User: The target is a nuclear transport factor 2 family protein from Frankiaceae.

Target sequence: MAVFHSAATAAAGTGTDQLVHRLLAAVGGGNWDELSEILHPEFTITEPRSLPWGGVHIGIGSYITLMTAIVGMFDLDFRTEWLLRQGDRMILRATVTFTDRATGNNVAMPTVELFTISGGLLRASEVYFADTAALLALLPSAG

Starting minibinder: MNKEKNKEAEEAYEEAVELAKKQRESDDKSPFSEADIKFLKYLRSYFGDEDDPELEELIKELSE

A model of the two together, with the target as the first chain:
Amino acid sequence: MAVFHSAATAAAGTGTDQLVHRLLAAVGGGNWDELSEILHPEFTITEPRSLPWGGVHIGIGSYITLMTAIVGMFDLDFRTEWLLRQGDRMILRATVTFTDRATGNNVAMPTVELFTISGGLLRASEVYFADTAALLALLPSAG
Amino acid sequence: MNKEKNKEAEEAYEEAVELAKKQRESDDKSPFSEADIKFLKYLRSYFGDEDDPELEELIKELSE
């Protein structure tokens, strides 16, 4: 049985396939006004629970506050390795480097982020860092 | 901790405090989550504000 090709199949999903790239660009550039075109109003992000910011953050406002604080404490370098989509879900595989702005110390690790799409917008994100212990060790002990 | 090197984080911390105040004063059911409270406590320690009685009271009320 011959393999079937369809132009319609090849075009499917291209519109919303850019949401994660747009999010990374907007956050990296500090373009917070753009987020309402990328994130659902009830967007949630779940961060690893062992981190000082761990848990579920709800809404675009909380997301902006979270990301602004994190990029203020650390220089973040996200190097996207691949992005896969299946239906309403997307998986980002990246290498993230955290550099503590006060000390210059850094750590790099693989990260995976799982996204859910609803209504053409990113509805949820779950963040997985390969080594939360290494990230915690980077944080100041002055706590 | 050197405040000059963390200006953006300090601004975000100040905004988090303002959001927390709005949540306390509002009948709005928009949640200020447990994760937001946890992070606010961390930022307070990070910026050396443990001795601020108004902030301490705010955090206690939100942590009910």

Expert: All structures and outcomes here are computed predictions, not measurements.

User: What happens with methionine 1 to leucine in the binder?

Expert: The modelled interaction is essentially unchanged. Neither side chain at this loop tip makes steady contact with the target, so Met1 stays.

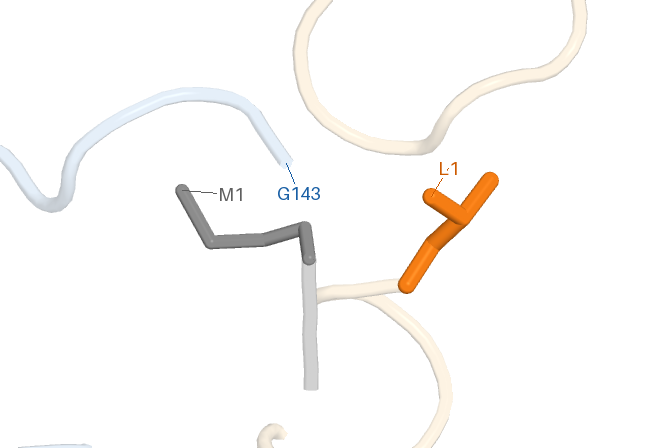
Methionine 1 to leucine near target Gly143, overlaid on the new pose, with the old side chain gray, the new orange and target residues blue. Here and below, any dashes link polar atoms that lie close in one sampled model; only those that persist from model to model count as bonds in the text.

User: And alanine 9 to tyrosine, in the first helix?

Expert: The modelled interaction gets weaker. Ala9 rests against the target's Ala69 and Gly72, whereas the tyrosine variant cannot be placed reliably. The ring is probably too large for this close approach, and Ala9 remains.

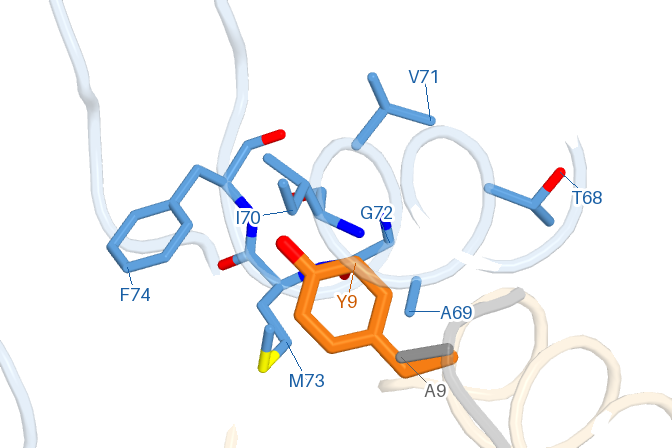
Alanine 9 to tyrosine, overlaid on the earlier pose beside target residues Thr68 to Phe74.

User: What about glutamate 8 to aspartate?

Expert: It makes no real predicted difference. Glu8 grazes target Thr68 and Gly72, and the shorter aspartate grazes only Gly72, while binder Lys5 gains contact with target Arg101. The working design keeps Glu8.

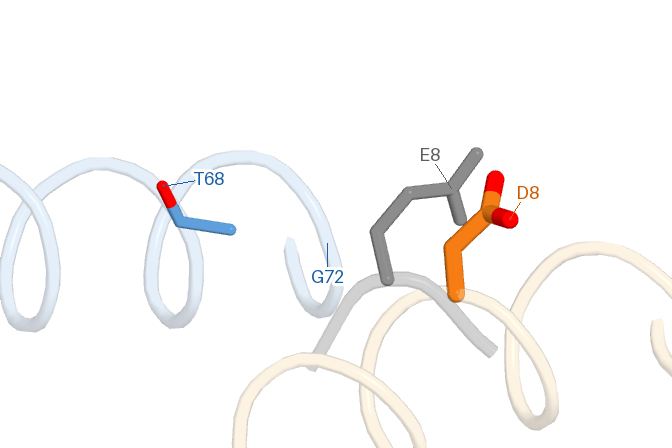
Glutamate 8 to aspartate, with target Thr68 and Gly72.

User: How does alanine 12 to leucine fare?

Expert: It weakens the modelled interaction. Ala12, in the first helix, lies against target Thr68 and Ala69, and with leucine no dependable pose emerges. A branched side chain may fit poorly here, and it is not kept.

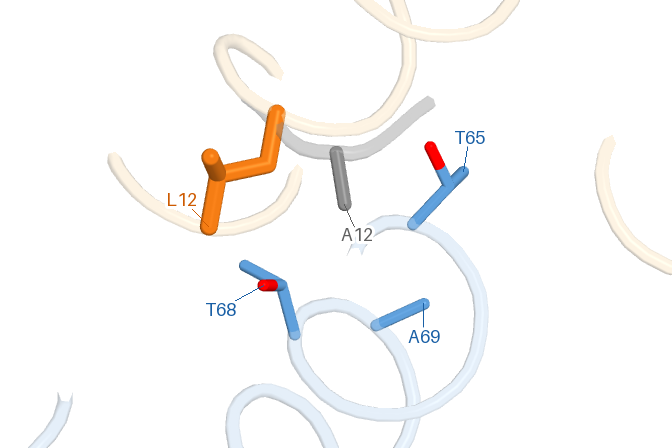
Alanine 12 to leucine, overlaid on the earlier pose with target Thr65, Thr68 and Ala69.

User: And alanine 12 to lysine?

Expert: The modelled interaction gets stronger. Lys12 reaches target Val71 and Gly72, while binder Ala16 takes over the contacts with Thr68 and Ala69. Binder Gln23 gains a hydrogen bond to target Ser62, and Ala9 leaves Gly72. This suggests that the helix shifts, with lysine's flexible, unbranched chain lying along the surface. Lys12 joins the working design.

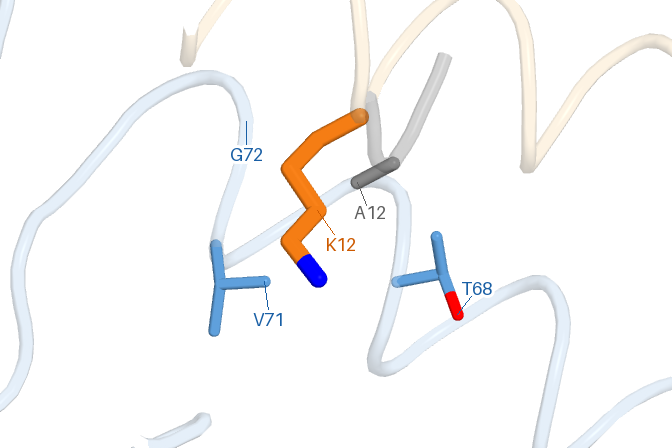
Alanine 12 to lysine, overlaid on the new pose with target Thr68, Val71 and Gly72.

User: What does lysine 38 to tryptophan do, in the second helix?

Expert: The modelled interaction becomes much weaker. Lys38 donates hydrogen bonds to the target backbone at Arg49, Leu51 and Gly54, but the tryptophan variant has no trustworthy placement. Its rigid bulk may not fit beside that loop, so Lys38 stays.

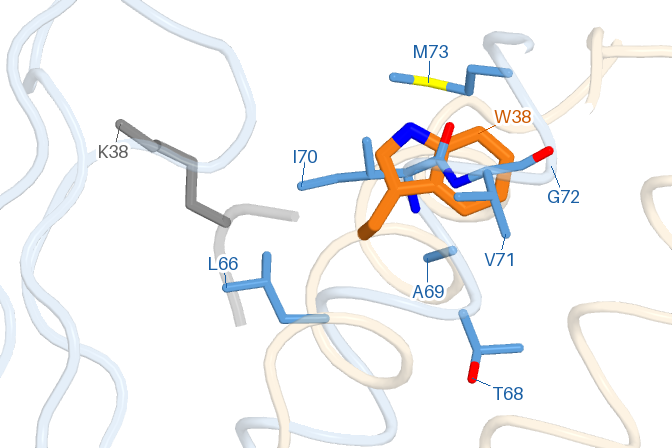
Lysine 38 to tryptophan, overlaid on the earlier pose with target Leu66 and Thr68 to Met73.

User: What about asparagine 6 to proline?

Expert: This strengthens the modelled interaction. Asn6, in the opening loop, has no steady partner, whereas proline settles against target Arg101 and Ala102. Its ring offers a nonpolar surface and may also steady the backbone. Pro6 is carried forward.

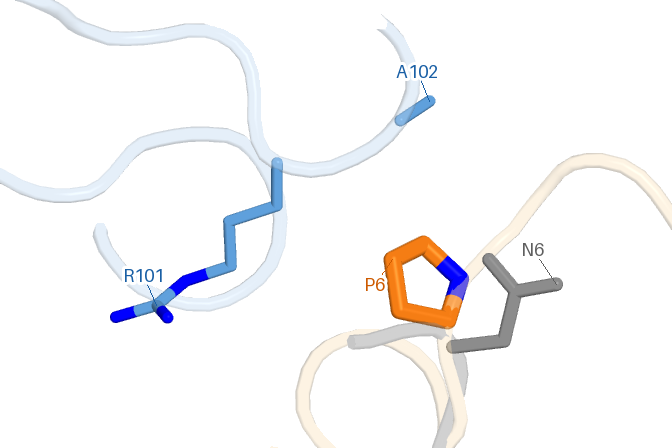
Asparagine 6 to proline, with target Arg101 and Ala102.

User: And glutamate 4 to asparagine, in the same loop?

Expert: The modelled interaction stays about level. Neither residue engages the target consistently, and Glu4 is retained.

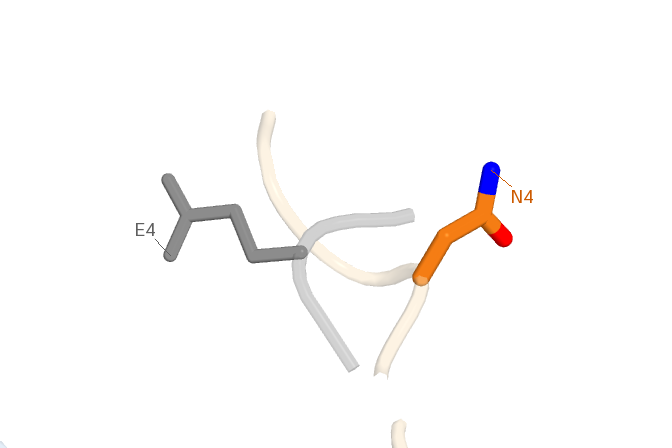
Glutamate 4 to asparagine, overlaid on the new pose, with no target residue close enough to draw.

User: What if one trial combines proline 6 to lysine, lysine 12 to alanine, glutamate 25 to aspartate and serine 30 to proline?

Expert: The modelled interaction weakens sharply. Lys6 only brushes target Arg101, and Ala12 keeps Gly72 but loses Val71, though binder Lys5 picks up Arg101. Positions 25 and 30 make no steady contact before or after. Removing Pro6 and Lys12 plausibly explains the drop, but no substitution is isolated here. None is kept.

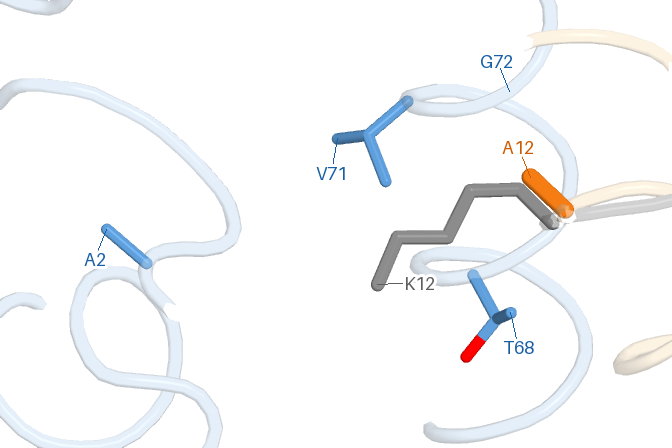
Lysine 12 to alanine, with target Ala2, Thr68, Val71 and Gly72.

User: How about glutamate 15 to lysine, serine 33 to threonine, lysine 38 to glutamate and serine 45 to tyrosine?

Expert: Together they make the modelled interaction stronger. Lys15 lies against target Thr68, which glutamate only skimmed. Thr33, in the loop between the helices, preserves serine's hydrogen bond to the target's Val56 backbone and adds nonpolar contact with Val56 and Ile58, probably through its extra methyl group.

Glu38 gives up lysine's backbone hydrogen bonds and just grazes target Pro52, so those bonds appear dispensable. Position 45 trades a faint contact with target Ala142 for one with Ser141. The credit cannot be divided, and all four enter the working design.

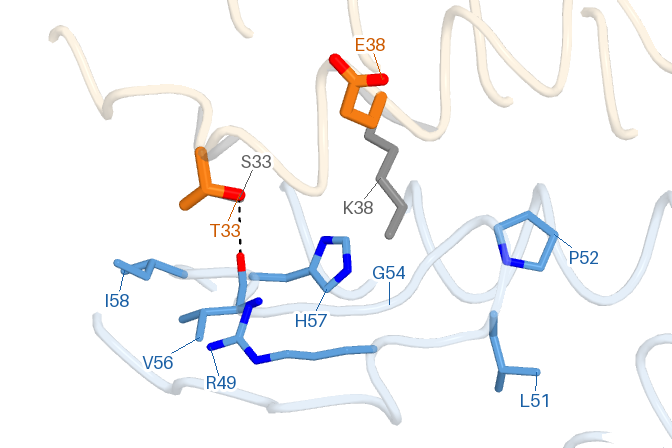
Serine 33 to threonine and lysine 38 to glutamate, with target Arg49, Leu51, Pro52 and Val56 to Ile58.

User: And alanine 9 to glycine, lysine 12 to arginine, leucine 19 to valine and aspartate 36 to glutamate together?

Expert: The modelled interaction is far weaker. In the working design, Ala9 meets target Arg101, Lys12 meets Val71 and Gly72, Leu19 meets Thr65, and Asp36 hydrogen-bonds to His57. The variant has no reliable pose, so the contacts cannot show which substitution is responsible. All are dropped.

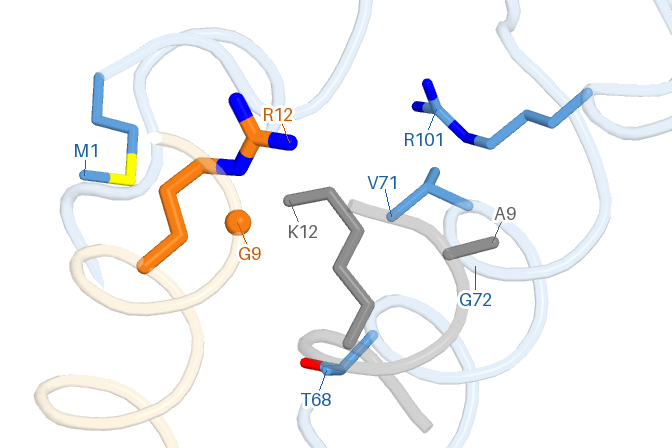
Lysine 12 to arginine and alanine 9 to glycine, overlaid on the earlier pose with target Met1, Thr68, Val71, Gly72 and Arg101.

User: What about lysine 5 to valine?

Expert: A weaker modelled interaction results. Lys5 lies against target Ala102, which the shorter valine hardly reaches. Length seems to help in this loop, and lysine stays.

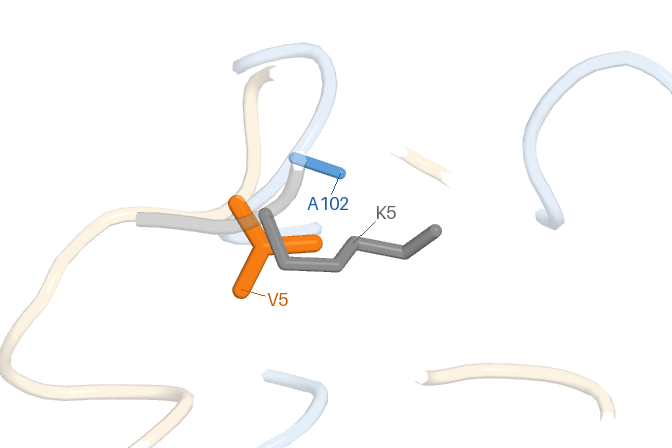
Lysine 5 to valine, with target Ala102.

User: And alanine 9 to glycine alone?

Expert: The modelled interaction weakens. Without alanine's methyl group, the contact with target Arg101 fades to a light touch on Arg101 and Gly72, and binder Leu19 loses target Thr65. Glycine may also loosen the helix. Ala9 is retained.

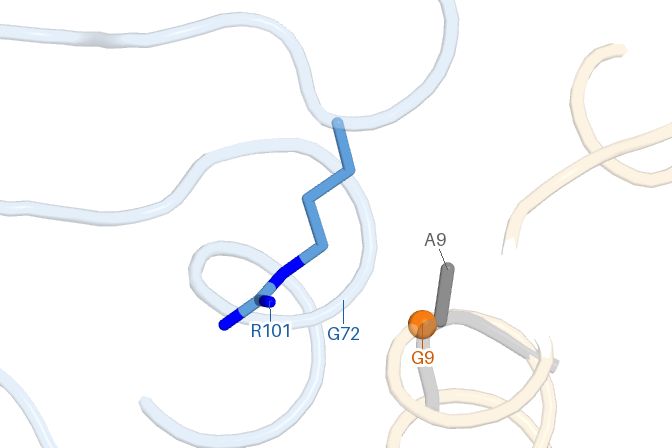
Alanine 9 to glycine, with target Gly72 and Arg101.

User: What does leucine 19 to isoleucine do?

Expert: It makes the modelled interaction much weaker. Leu19 sits against target Thr65, while isoleucine only skims Gly61, Ile64, Thr65 and Thr68. Binder Gln23 and Tyr45 gain contacts with target Gly61 and Ala142 respectively, without compensating. Branching next to the backbone probably spoils the fit between the helices, so Leu19 stays.

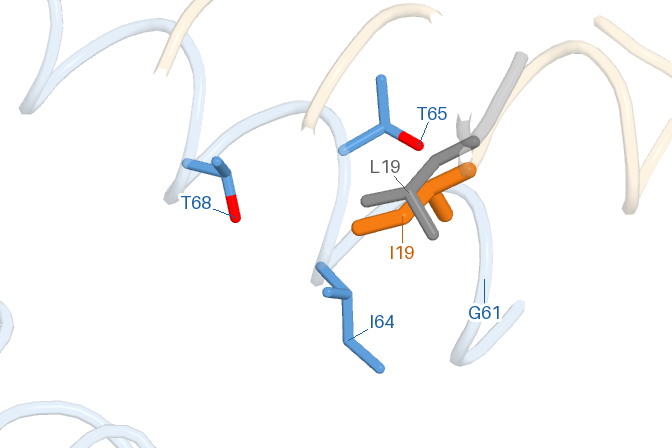
Leucine 19 to isoleucine, with target Gly61, Ile64, Thr65 and Thr68.

User: How about glutamine 23 to serine?

Expert: The modelled interaction gets far weaker. Gln23, late in the first helix, hydrogen-bonds to target Ser62, and the serine variant cannot be positioned with confidence. Serine is probably too short to bridge the gap, and glutamine is kept.

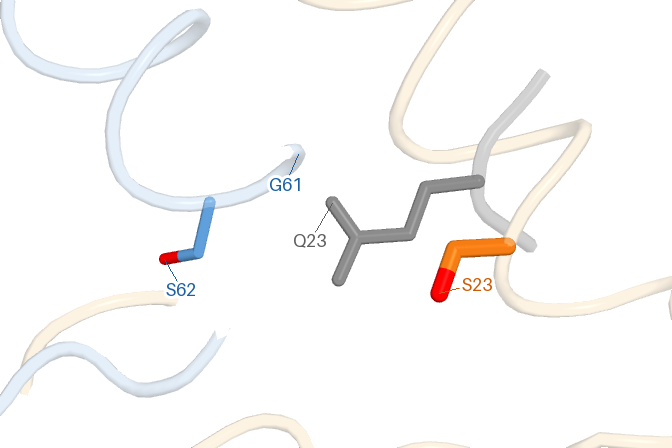
Glutamine 23 to serine, with target Gly61 and Ser62.

User: And aspartate 36 to glutamate, tyrosine 42 to aspartate, leucine 43 to phenylalanine and phenylalanine 47 to tryptophan?

Expert: These greatly weaken the modelled interaction, leaving no dependable pose. In the working design, Asp36 hydrogen-bonds to target His57, Tyr42 covers Pro52 and Met73, Leu43 meets Ala69 and Met73, and Phe47 brushes Gly72 and Met73. Adding charge and bulk against this nonpolar patch could disrupt it, but the individual effects are unknown. None is carried forward.

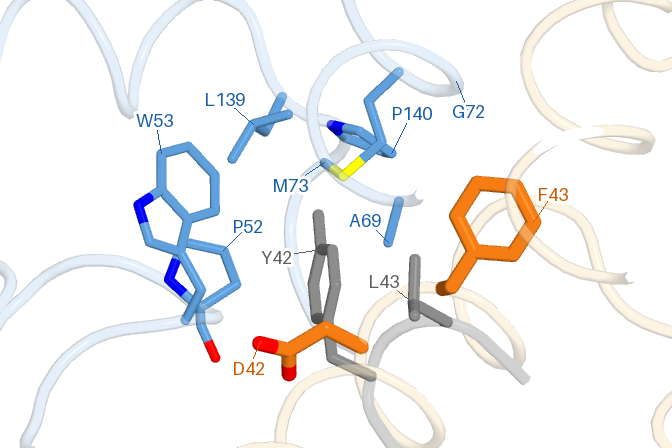
Tyrosine 42 to aspartate and leucine 43 to phenylalanine, overlaid on the earlier pose with target residues including Pro52, Ala69 and Met73.

User: Which design is best overall, and what does this target want?

Expert: The best carries Pro6, Lys12, Lys15, Thr33, Glu38 and Tyr45. Its modelled interaction is far stronger than the starting design's, and its interface is confidently predicted.

Final sequence: MNKEKPKEAEEKYEKAVELAKKQRESDDKSPFTEADIEFLKYLRYYFGDEDDPELEELIKELSE

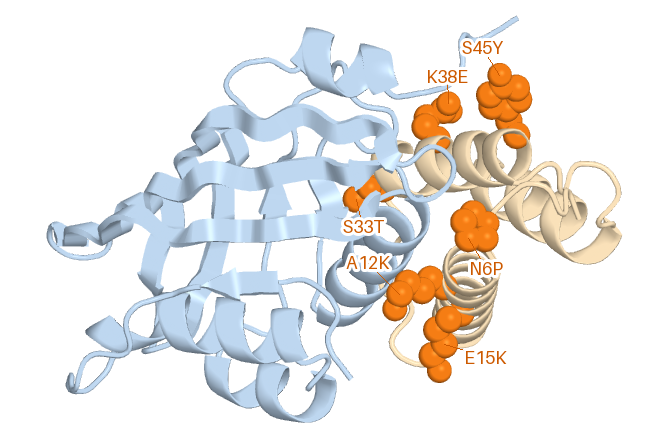
The final complex, with the target pale blue, the binder pale orange and side chains that differ from the start as orange spheres.

The predictions favor a nonpolar face on the binder's second helix, where Phe39, Tyr42, Leu43 and Tyr46 gather around target Met73 and reach Pro52, Trp53, Ala69 and Pro140, although none is varied alone. Hydrogen bonds flank this patch, from binder Gln23, Thr33 and Asp36 to target Ser62, the Val56 backbone and His57 respectively.

Along the first helix, they favor small alanines at 9 and 16, flexible lysines at 12 and 15, and leucine at 19. Binder Lys5, Pro6 and Ala9 meet the target's Arg101–Ala102 loop, with Glu8 forming a salt bridge to Arg101.

They disfavor large rings at binder positions 9 and 38, glycine at 9, leucine at 12, isoleucine at 19, and shorter side chains at 5 and 23.